The site on UPF0122 protein E7391_09355, from Eubacteriales, posed a problem of mixed chemistry. Its largely helical surface set leucines and aromatic rings among acidic, amide and lysine side chains, so a binder had to cover nonpolar surface while accommodating the polar groups beside it. All structures and binding effects described here were computed, and none was measured.

Target sequence (possibly a single domain of the protein): MNKVKNLKISYLLDFYKNILPEKQYNALDLYYNEDLSLAEIASEVGITRQGVRDSIKRGESELLKLEEKLMLMKKLESIEEKVNDIKEALKSEDLNLVMQKIDITLDEIYK

Starting nanobody sequence: QVQLVESGGGLVQPGRSLRLSCAASGYISRLSVAAWYRQAPGKQRELVASIRGSGITQYADSVKGRFTISRDNGKNTVYLQMNSLKPEDTAVYYCNVPFKDYWGQGTQVTVSS

Backbone model:
């Protein structure tokens, strides 16, 4: 079976790393960023392989709950799209259009 | 709707290399994950490699050390460098942005002597 780890969790980790409790973050960091196996993490941290798996699952659940409630990833993606709209509007030489796109982006930030 | 177009596939001898490209027709978030999947005839599609917006990569065990995923955000393009190709790498390779449900049409890679 393919051993590549959960892509959604990898993505959410980039957005929420500073919010997670240190213990949960450390296990996720070793698993998703350092790409270590459960056995390697267990050896590194000095706990059982099952303890590592449990810590990772709790961290994964917490990341999903955070995005469900905070929508940080979704909001940042929306802001990025609107910034790219500004870049496209600059090509038109229409200053009013550019300012309109900037205002739309600011509205997204303040939501 | 953004379209993904894969290219660079072909017929090659074992041990040779190919570089796949995945070009997007429109904007793809620099924050997103991009991935390569492959599907051999009669088999399930499998994840081959992924790259996060941060640049962090992950690989299937079967290709680790031989394949390299990369991205050029300025060109909205994702690459898969495939070295030391084996007959078992024969498949249709698909580019994907998992969270946007964007898929390409696929590019055939055939490794045979």
């Amino acid at each position: 079976m393919n051993k590549v780890k959960n892509l959604k969790i990898s993505y959410l980790l980039d957005f929420y790393k500073n919010i997670l409790p240190e213990k949960q973050y450390n296990a996720l960091d070793l698993y998703y960023n350092e790409d270590l196996s459960l056995a390697e993490i267990a050896s590194e941290v000095g706990i059982t392989r099952q303890g590592v798996r449990d810590s990772i699952k709790r961290g994964e659940s917490e990341l999903l709950k955070l995005e469900e409630k905070l929508m940080l990833m979704k909001k940042l993606e929306s802001i990025e799209e609107k910034v790219n709209d500004i870049k496209e509007a600059l090509k038109s030489e229409d200053l009013n259009l550019v300012m309109q796109k900037i205002d739309i982006t600011l509205d997204e930030i303040y939501k | 709707q953004v379209q993904l177009v894969e290219s660079g596939g072909g017929l090659v001898q074992p041990g040779r290399s190919l570089r796949l490209s995945c070009a997007a027709s429109g904007y793809i978030s620099r924050l997103s994950v991009a991935a390569w999947y492959r599907q051999a005839p009669g088999k399930q599609r499998e994840l081959v490699a992924s790259i996060r917006g941060s640049g962090i990569t992950q690989y299937a065990d079967s290709v680790k050390g031989r394949f390299t995923i990369s991205r050029d955000n300025g060109k909205n393009t994702v690459y898969l460098q495939m070295n030391s190709l084996k007959p078992e790498d024969t498949a249709v390779y698909y580019c994907n942005v998992p969270f946007k449900d964007y898929w390409g049409q696929g590019t055939q890679v055939t490794v045979s002597s």

Residues were numbered sequentially along each chain, not by an antibody scheme. In the starting model, the nanobody's CDR1 lay against target Tyr11, Phe15, Leu76, Glu80 and Asn84, among others. CDR2 made polar contacts with target Ser10, Asp14, Tyr32 and Asn33, while CDR3 covered target Leu7, Lys8 and Tyr11 and formed a salt bridge with Glu77. Every mutation was made in the nanobody, on the best design so far, termed the incumbent.

Given Gln58→Leu in CDR2, the nanobody was predicted to bind the target better. The glutamine had hydrogen-bonded to target Ser10 and the backbone of Tyr32, whereas leucine packed against Lys5, Tyr32 and Asp35. Binder Arg52 picked up a hydrogen bond to Ser10, although binder Tyr27 lost its bond to Asn84 and binder Lys100 its salt bridge with Glu77. Covering the ring and the aliphatic parts of these target side chains may have been worth more than the polar contacts given up. This design became the incumbent.

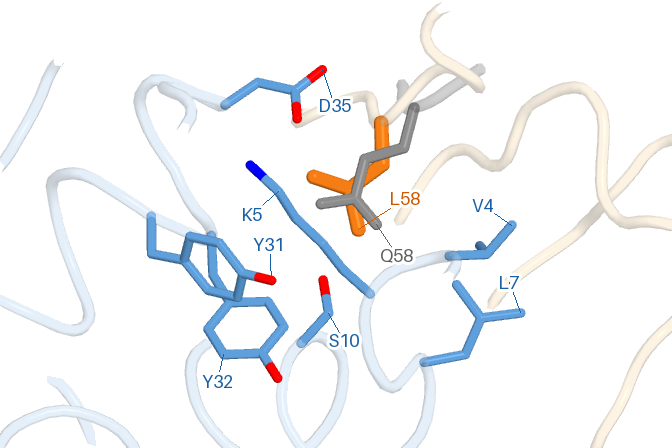
Gln58→Leu near target Lys5, Ser10, Tyr32 and Asp35, with the old side chain in gray, the new one in orange and target residues in blue. Here and below, any dashes link polar atoms that lie close in one sampled model; a bond that most other predictions lack is treated as absent in the text.

Relative to the incumbent, Arg30→Met/Leu58→Tyr greatly weakened the predicted association, and the complex could not be modelled with confidence. Arg30, in CDR1, had bonded to target Glu80 through its backbone while lying near the like charge of Lys87. Methionine would remove that repulsion, but tyrosine may have been too large for the space leucine filled. The two effects could not be separated.

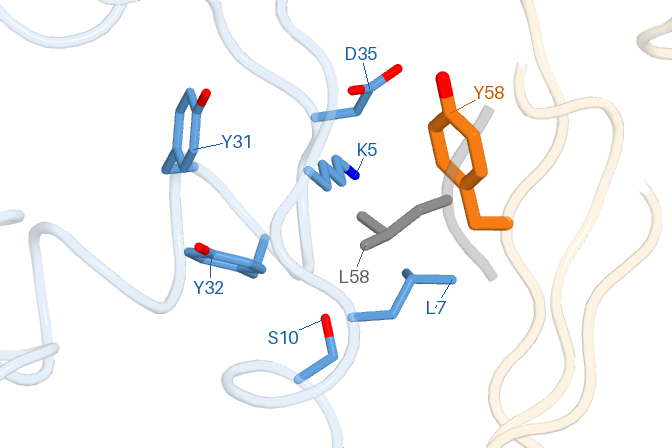
Leu58→Tyr beside target Lys5, Tyr32 and Asp35.

The Arg52→Leu/Leu58→Lys pair sharply reduced the computed affinity and left no reliable binding geometry. Arg52, in CDR2, had formed a salt bridge with target Asp14 and hydrogen bonds to Ser10 and Asn33, none of which a leucine side chain can supply. Lysine at 58 would also bring a positive charge close to target Lys5. Either change could have been responsible.

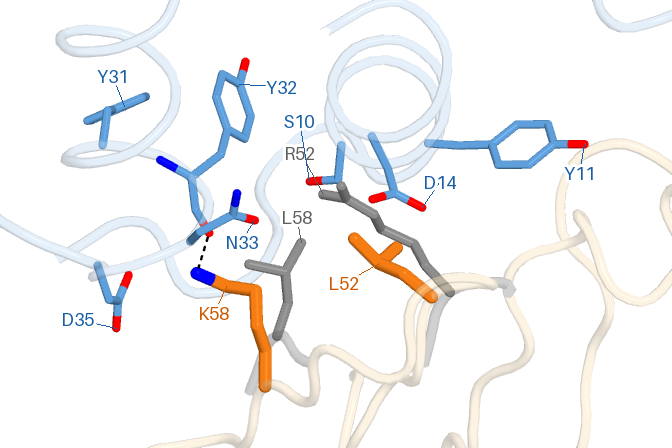
Arg52→Leu/Leu58→Lys among target Ser10, Asp14, Tyr32, Asn33 and Asp35.

Tyr59→Gly was expected to leave binding about as it was. This CDR2 residue hydrogen-bonded to target Asp35 through its backbone, and glycine kept that bond, suggesting that the ring contributed little to the interface. The incumbent, with Tyr59, was retained.

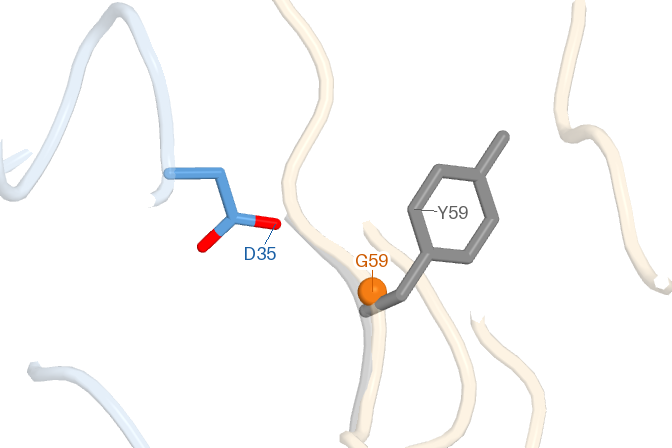
Tyr59→Gly next to target Asp35.

With Ser54→Tyr/Lys100→Asp, the nanobody was predicted to bind far worse, and its placement on the target became uncertain. Ser54, in CDR2, had engaged target Asp14 through both backbone and hydroxyl, a close arrangement that a large ring might disrupt. Lys100, in CDR3, had only grazed target Glu77, but aspartate would put a negative charge near that acid.

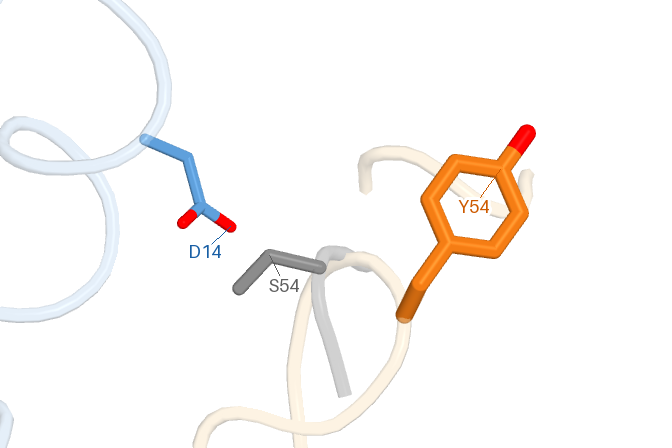
Ser54→Tyr near target Asp14, with the variant laid onto the earlier design's pose.

Compared with the incumbent, Ser32→Leu/Phe99→Leu severely weakened the modelled association, and no dependable complex emerged. Ser32, in CDR1, had made only marginal contact with target Tyr11, whereas Phe99, in CDR3, had packed against Leu7, Lys8 and Tyr11. Removing the ring may have left that patch poorly covered, although crowding at position 32 was also possible.

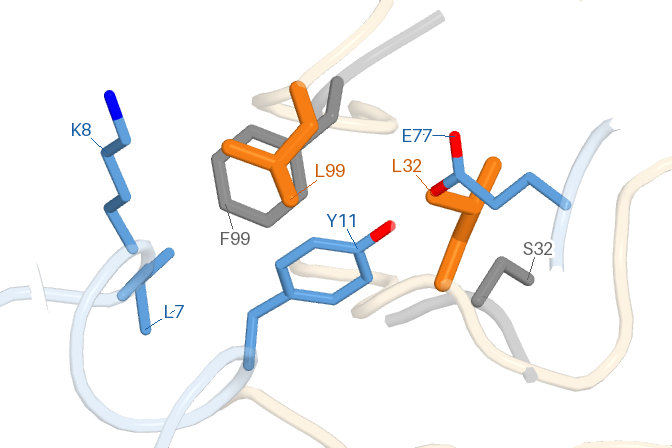
Ser32→Leu/Phe99→Leu beside target Leu7, Lys8 and Tyr11.

The Arg30→Ser/Leu31→Gln substitutions in CDR1 greatly lowered the predicted affinity, with no convincing bound arrangement. Leu31 had rested against target Phe15, Leu76, Glu77 and Glu80, so glutamine would introduce an amide into a partly hydrophobic site. Serine could in principle keep the backbone bond from position 30 to Glu80. However, both designs that replaced Arg30 had fared badly, and a role for its side chain could not be excluded.

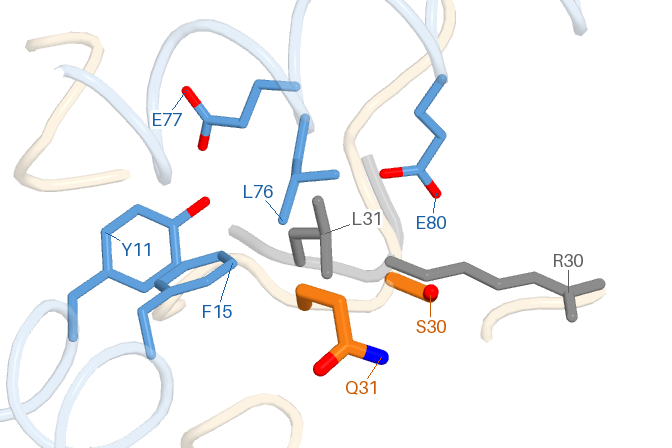
Arg30→Ser/Leu31→Gln near target Phe15, Leu76, Glu77 and Glu80.

Leu58→His was expected to weaken binding greatly, and the model no longer settled on a credible complex. This mutation stood alone, so the loss belonged to position 58. A rigid, polar imidazole presumably could neither reproduce leucine's fit against target Lys5, Tyr32 and Asp35 nor reach the hydrogen bonds of the original, flexible glutamine.

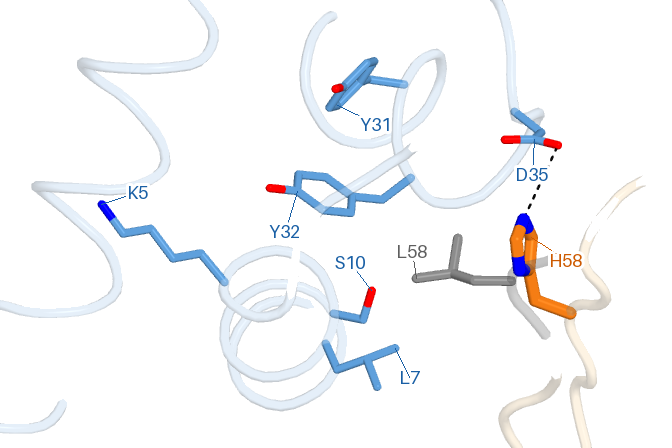
Leu58→His among target Lys5, Ser10, Tyr32 and Asp35.

Carrying Ser54→Phe, the nanobody was predicted to bind much worse and could not be positioned reliably. Phenylalanine removed the hydroxyl that had bonded to target Asp14 and added bulk beside the carboxylate. Together with the earlier tyrosine design, this suggested that the position needed a small hydrogen-bonding side chain.

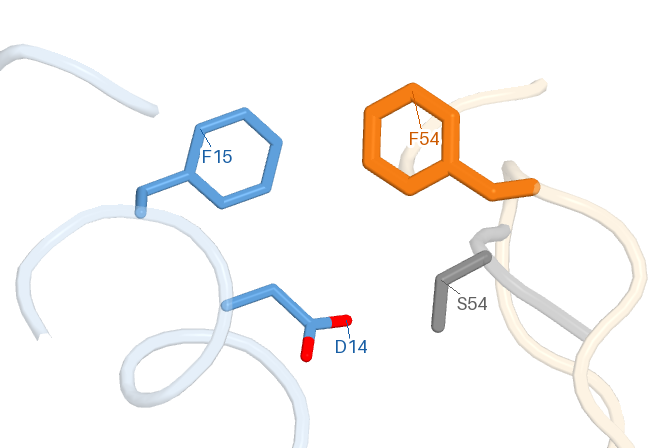
Ser54→Phe beside target Asp14 and Phe15.

Against the incumbent, Arg52→Asn/Leu58→Arg greatly weakened the computed association, leaving the binding mode unresolved. Asparagine can form hydrogen bonds, but lacks the reach and charge with which Arg52 had linked target Ser10, Asp14 and Asn33. Arginine at 58 replaced compact nonpolar packing with a long cation near target Lys5. Neither mutation could be blamed individually.

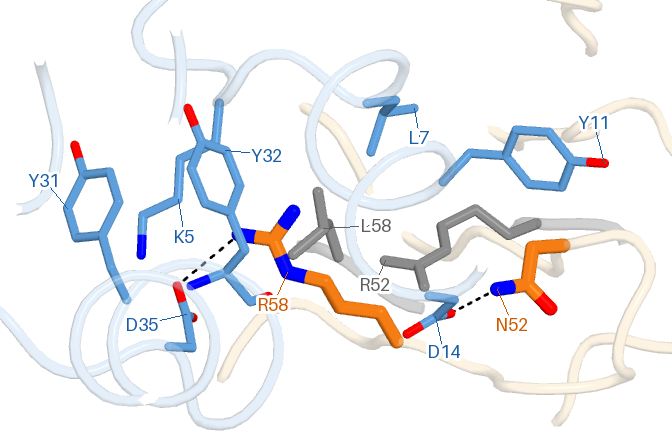
Arg52→Asn/Leu58→Arg near target Lys5, Asp14, Tyr32 and Asp35.

The Tyr27→Trp/Ser32→Thr pair in CDR1 greatly enhanced the predicted affinity. Tyr27 had hydrogen-bonded to target Glu80 and packed against Glu80 and Asn84. Tryptophan gave up the bond but extended the packing to Glu81. Thr32, like the serine, scarcely reached target Tyr11, and binder Ser50 lost its contact with Leu7. The broader indole lying along the helix offered the more evident explanation, though an effect of threonine on the loop remained possible. Both mutations entered the incumbent.

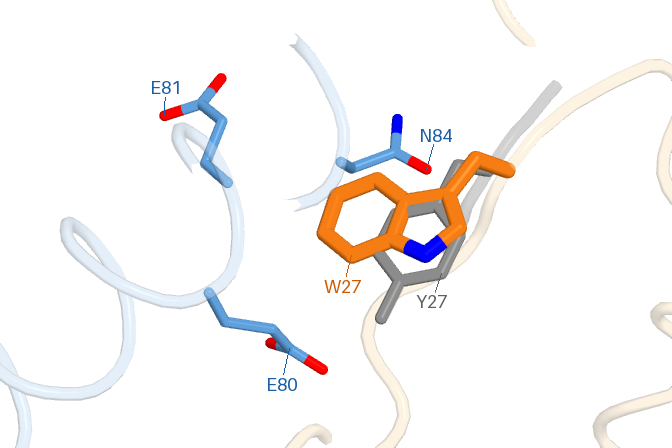
Tyr27→Trp against target Glu80, Glu81 and Asn84.

Ser29→Pro/Tyr59→Arg was expected to improve binding. In CDR1, proline lost the serine's hydrogen bond to target Glu80 and kept only a glancing contact, while the backbone of binder Leu31 gained a bond to the same glutamate. Arg59 preserved the backbone bond to target Asp35. Proline may have steadied the loop, or arginine may have complemented the nearby acid, but the contacts did not establish either explanation. Both mutations were carried forward.

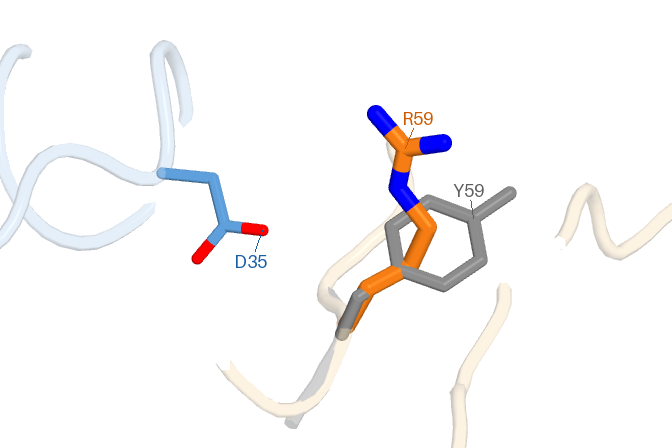
Tyr59→Arg next to target Asp35.

Given Trp27→Tyr/Leu58→Asn, the nanobody was predicted to bind far worse. Tyrosine recovered the hydrogen bond to target Glu80 but no longer covered Glu81. Asparagine bonded to target Asp35 and the backbone of Tyr32, yet lost the packing against Lys5 and Tyr32. Elsewhere, binder Arg52 traded a bond to Ser10 for one to the Tyr32 backbone, and binder Ser62 bonded to target Asn2. The added hydrogen bonds apparently did not make up for the lost packing, though each position's share was unknown.

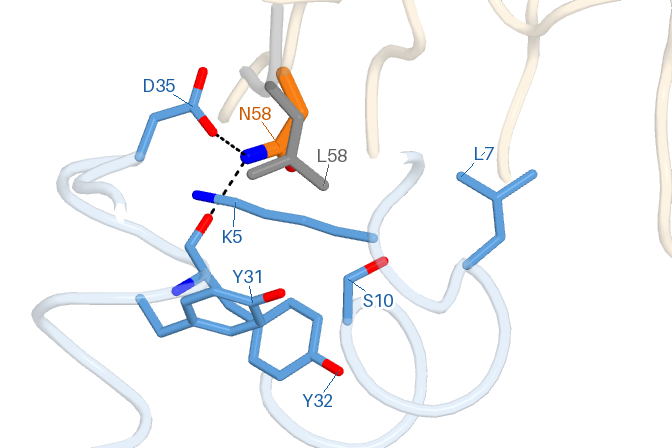
Leu58→Asn among target Lys5, Ser10, Tyr32 and Asp35.

Relative to the incumbent, Gly53→Arg/Phe99→Tyr greatly weakened the modelled association. Tyr99 hydrogen-bonded to target Glu81 and no longer packed against Leu7, Lys8 and Tyr11, as if its hydroxyl had drawn the ring away. In CDR2, Arg53 stayed as peripheral to target Asp14 as the glycine had been and formed no salt bridge, while binder Ser54 lost its backbone bond to that aspartate. Either disturbance could have contributed.

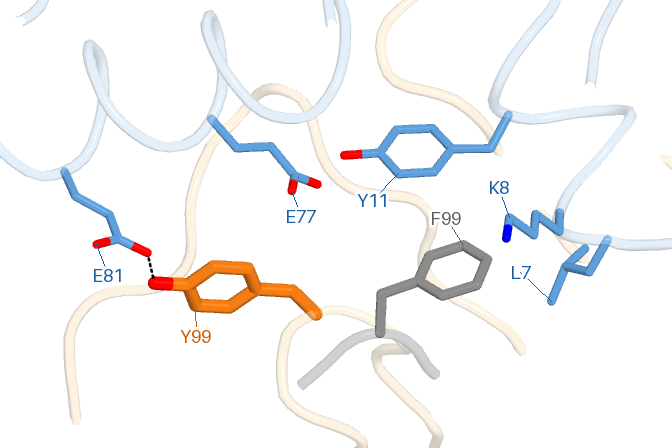
Phe99→Tyr near target Leu7, Lys8, Tyr11 and Glu81.

The Val33→Leu substitution in CDR1 was roughly neutral with respect to predicted affinity. Valine had packed against target Tyr11, and leucine packed against Leu7 instead. One hydrophobic contact seemingly substituted for the other, and the incumbent kept Val33.

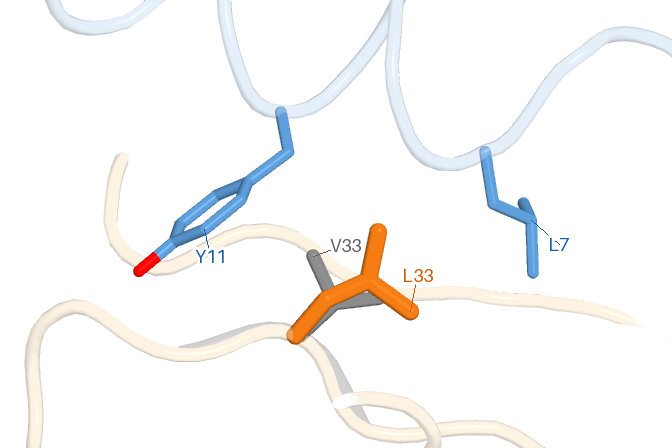
Val33→Leu beside target Leu7 and Tyr11.

Phe99→Leu, now made alone, was expected to weaken binding greatly. Leucine still touched target Lys8 and Tyr11 but no longer reached Leu7. Binder Ser50 regained contact with Leu7, and Arg52 bonded to the backbone of target Tyr32. However, Arg52 lost a hydrogen bond to Ser10 and its packing against Asp14, and Ser54 lost its backbone bond to Asp14. The phenyl ring therefore appeared both to fill its own patch and to help hold CDR2 in place.

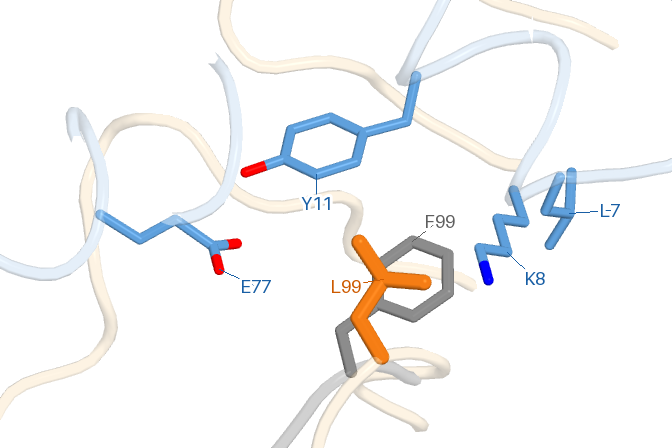
Phe99→Leu against target Leu7, Lys8 and Tyr11.

The best design overall carried Tyr27→Trp/Ser29→Pro/Ser32→Thr/Gln58→Leu/Tyr59→Arg. It was predicted to bind far better than the starting nanobody, and its interface was modelled with confidence.

Final nanobody sequence: QVQLVESGGGLVQPGRSLRLSCAASGWIPRLTVAAWYRQAPGKQRELVASIRGSGITLRADSVKGRFTISRDNGKNTVYLQMNSLKPEDTAVYYCNVPFKDYWGQGTQVTVSS

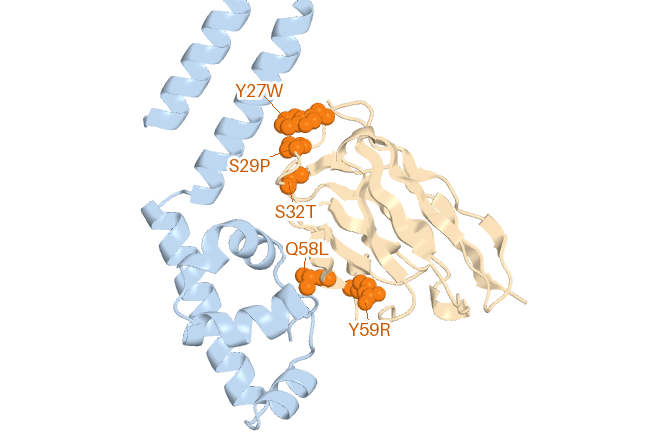
The whole final complex, with the target in pale blue, the nanobody in pale orange and the side chains that differ from the start as orange spheres.

Taken together, the predictions favored closely fitted nonpolar side chains around a polar anchor at target Asp14. They favored phenylalanine at binder position 99, spanning target Leu7, Lys8 and Tyr11, and leucine at 58, against Lys5, Tyr32 and Asp35. Tryptophan at 27, along Glu80, Glu81 and Asn84, and leucine at 31, against Phe15 and Leu76, were also preferred, though these positions were varied only alongside others. The anchor called for a small hydrogen-bonding residue such as Ser54 and, on evidence from paired mutations, the long cation of Arg52, which also reached Ser10 and Asn33. Position 59 acted mainly through its backbone and accepted very different side chains, while 33 tolerated valine or leucine. The predictions argued against aromatic bulk at 54, rings or charges at 58, a smaller or hydroxyl-bearing replacement at 99, and, more generally, giving up well-fitted packing for an extra hydrogen bond.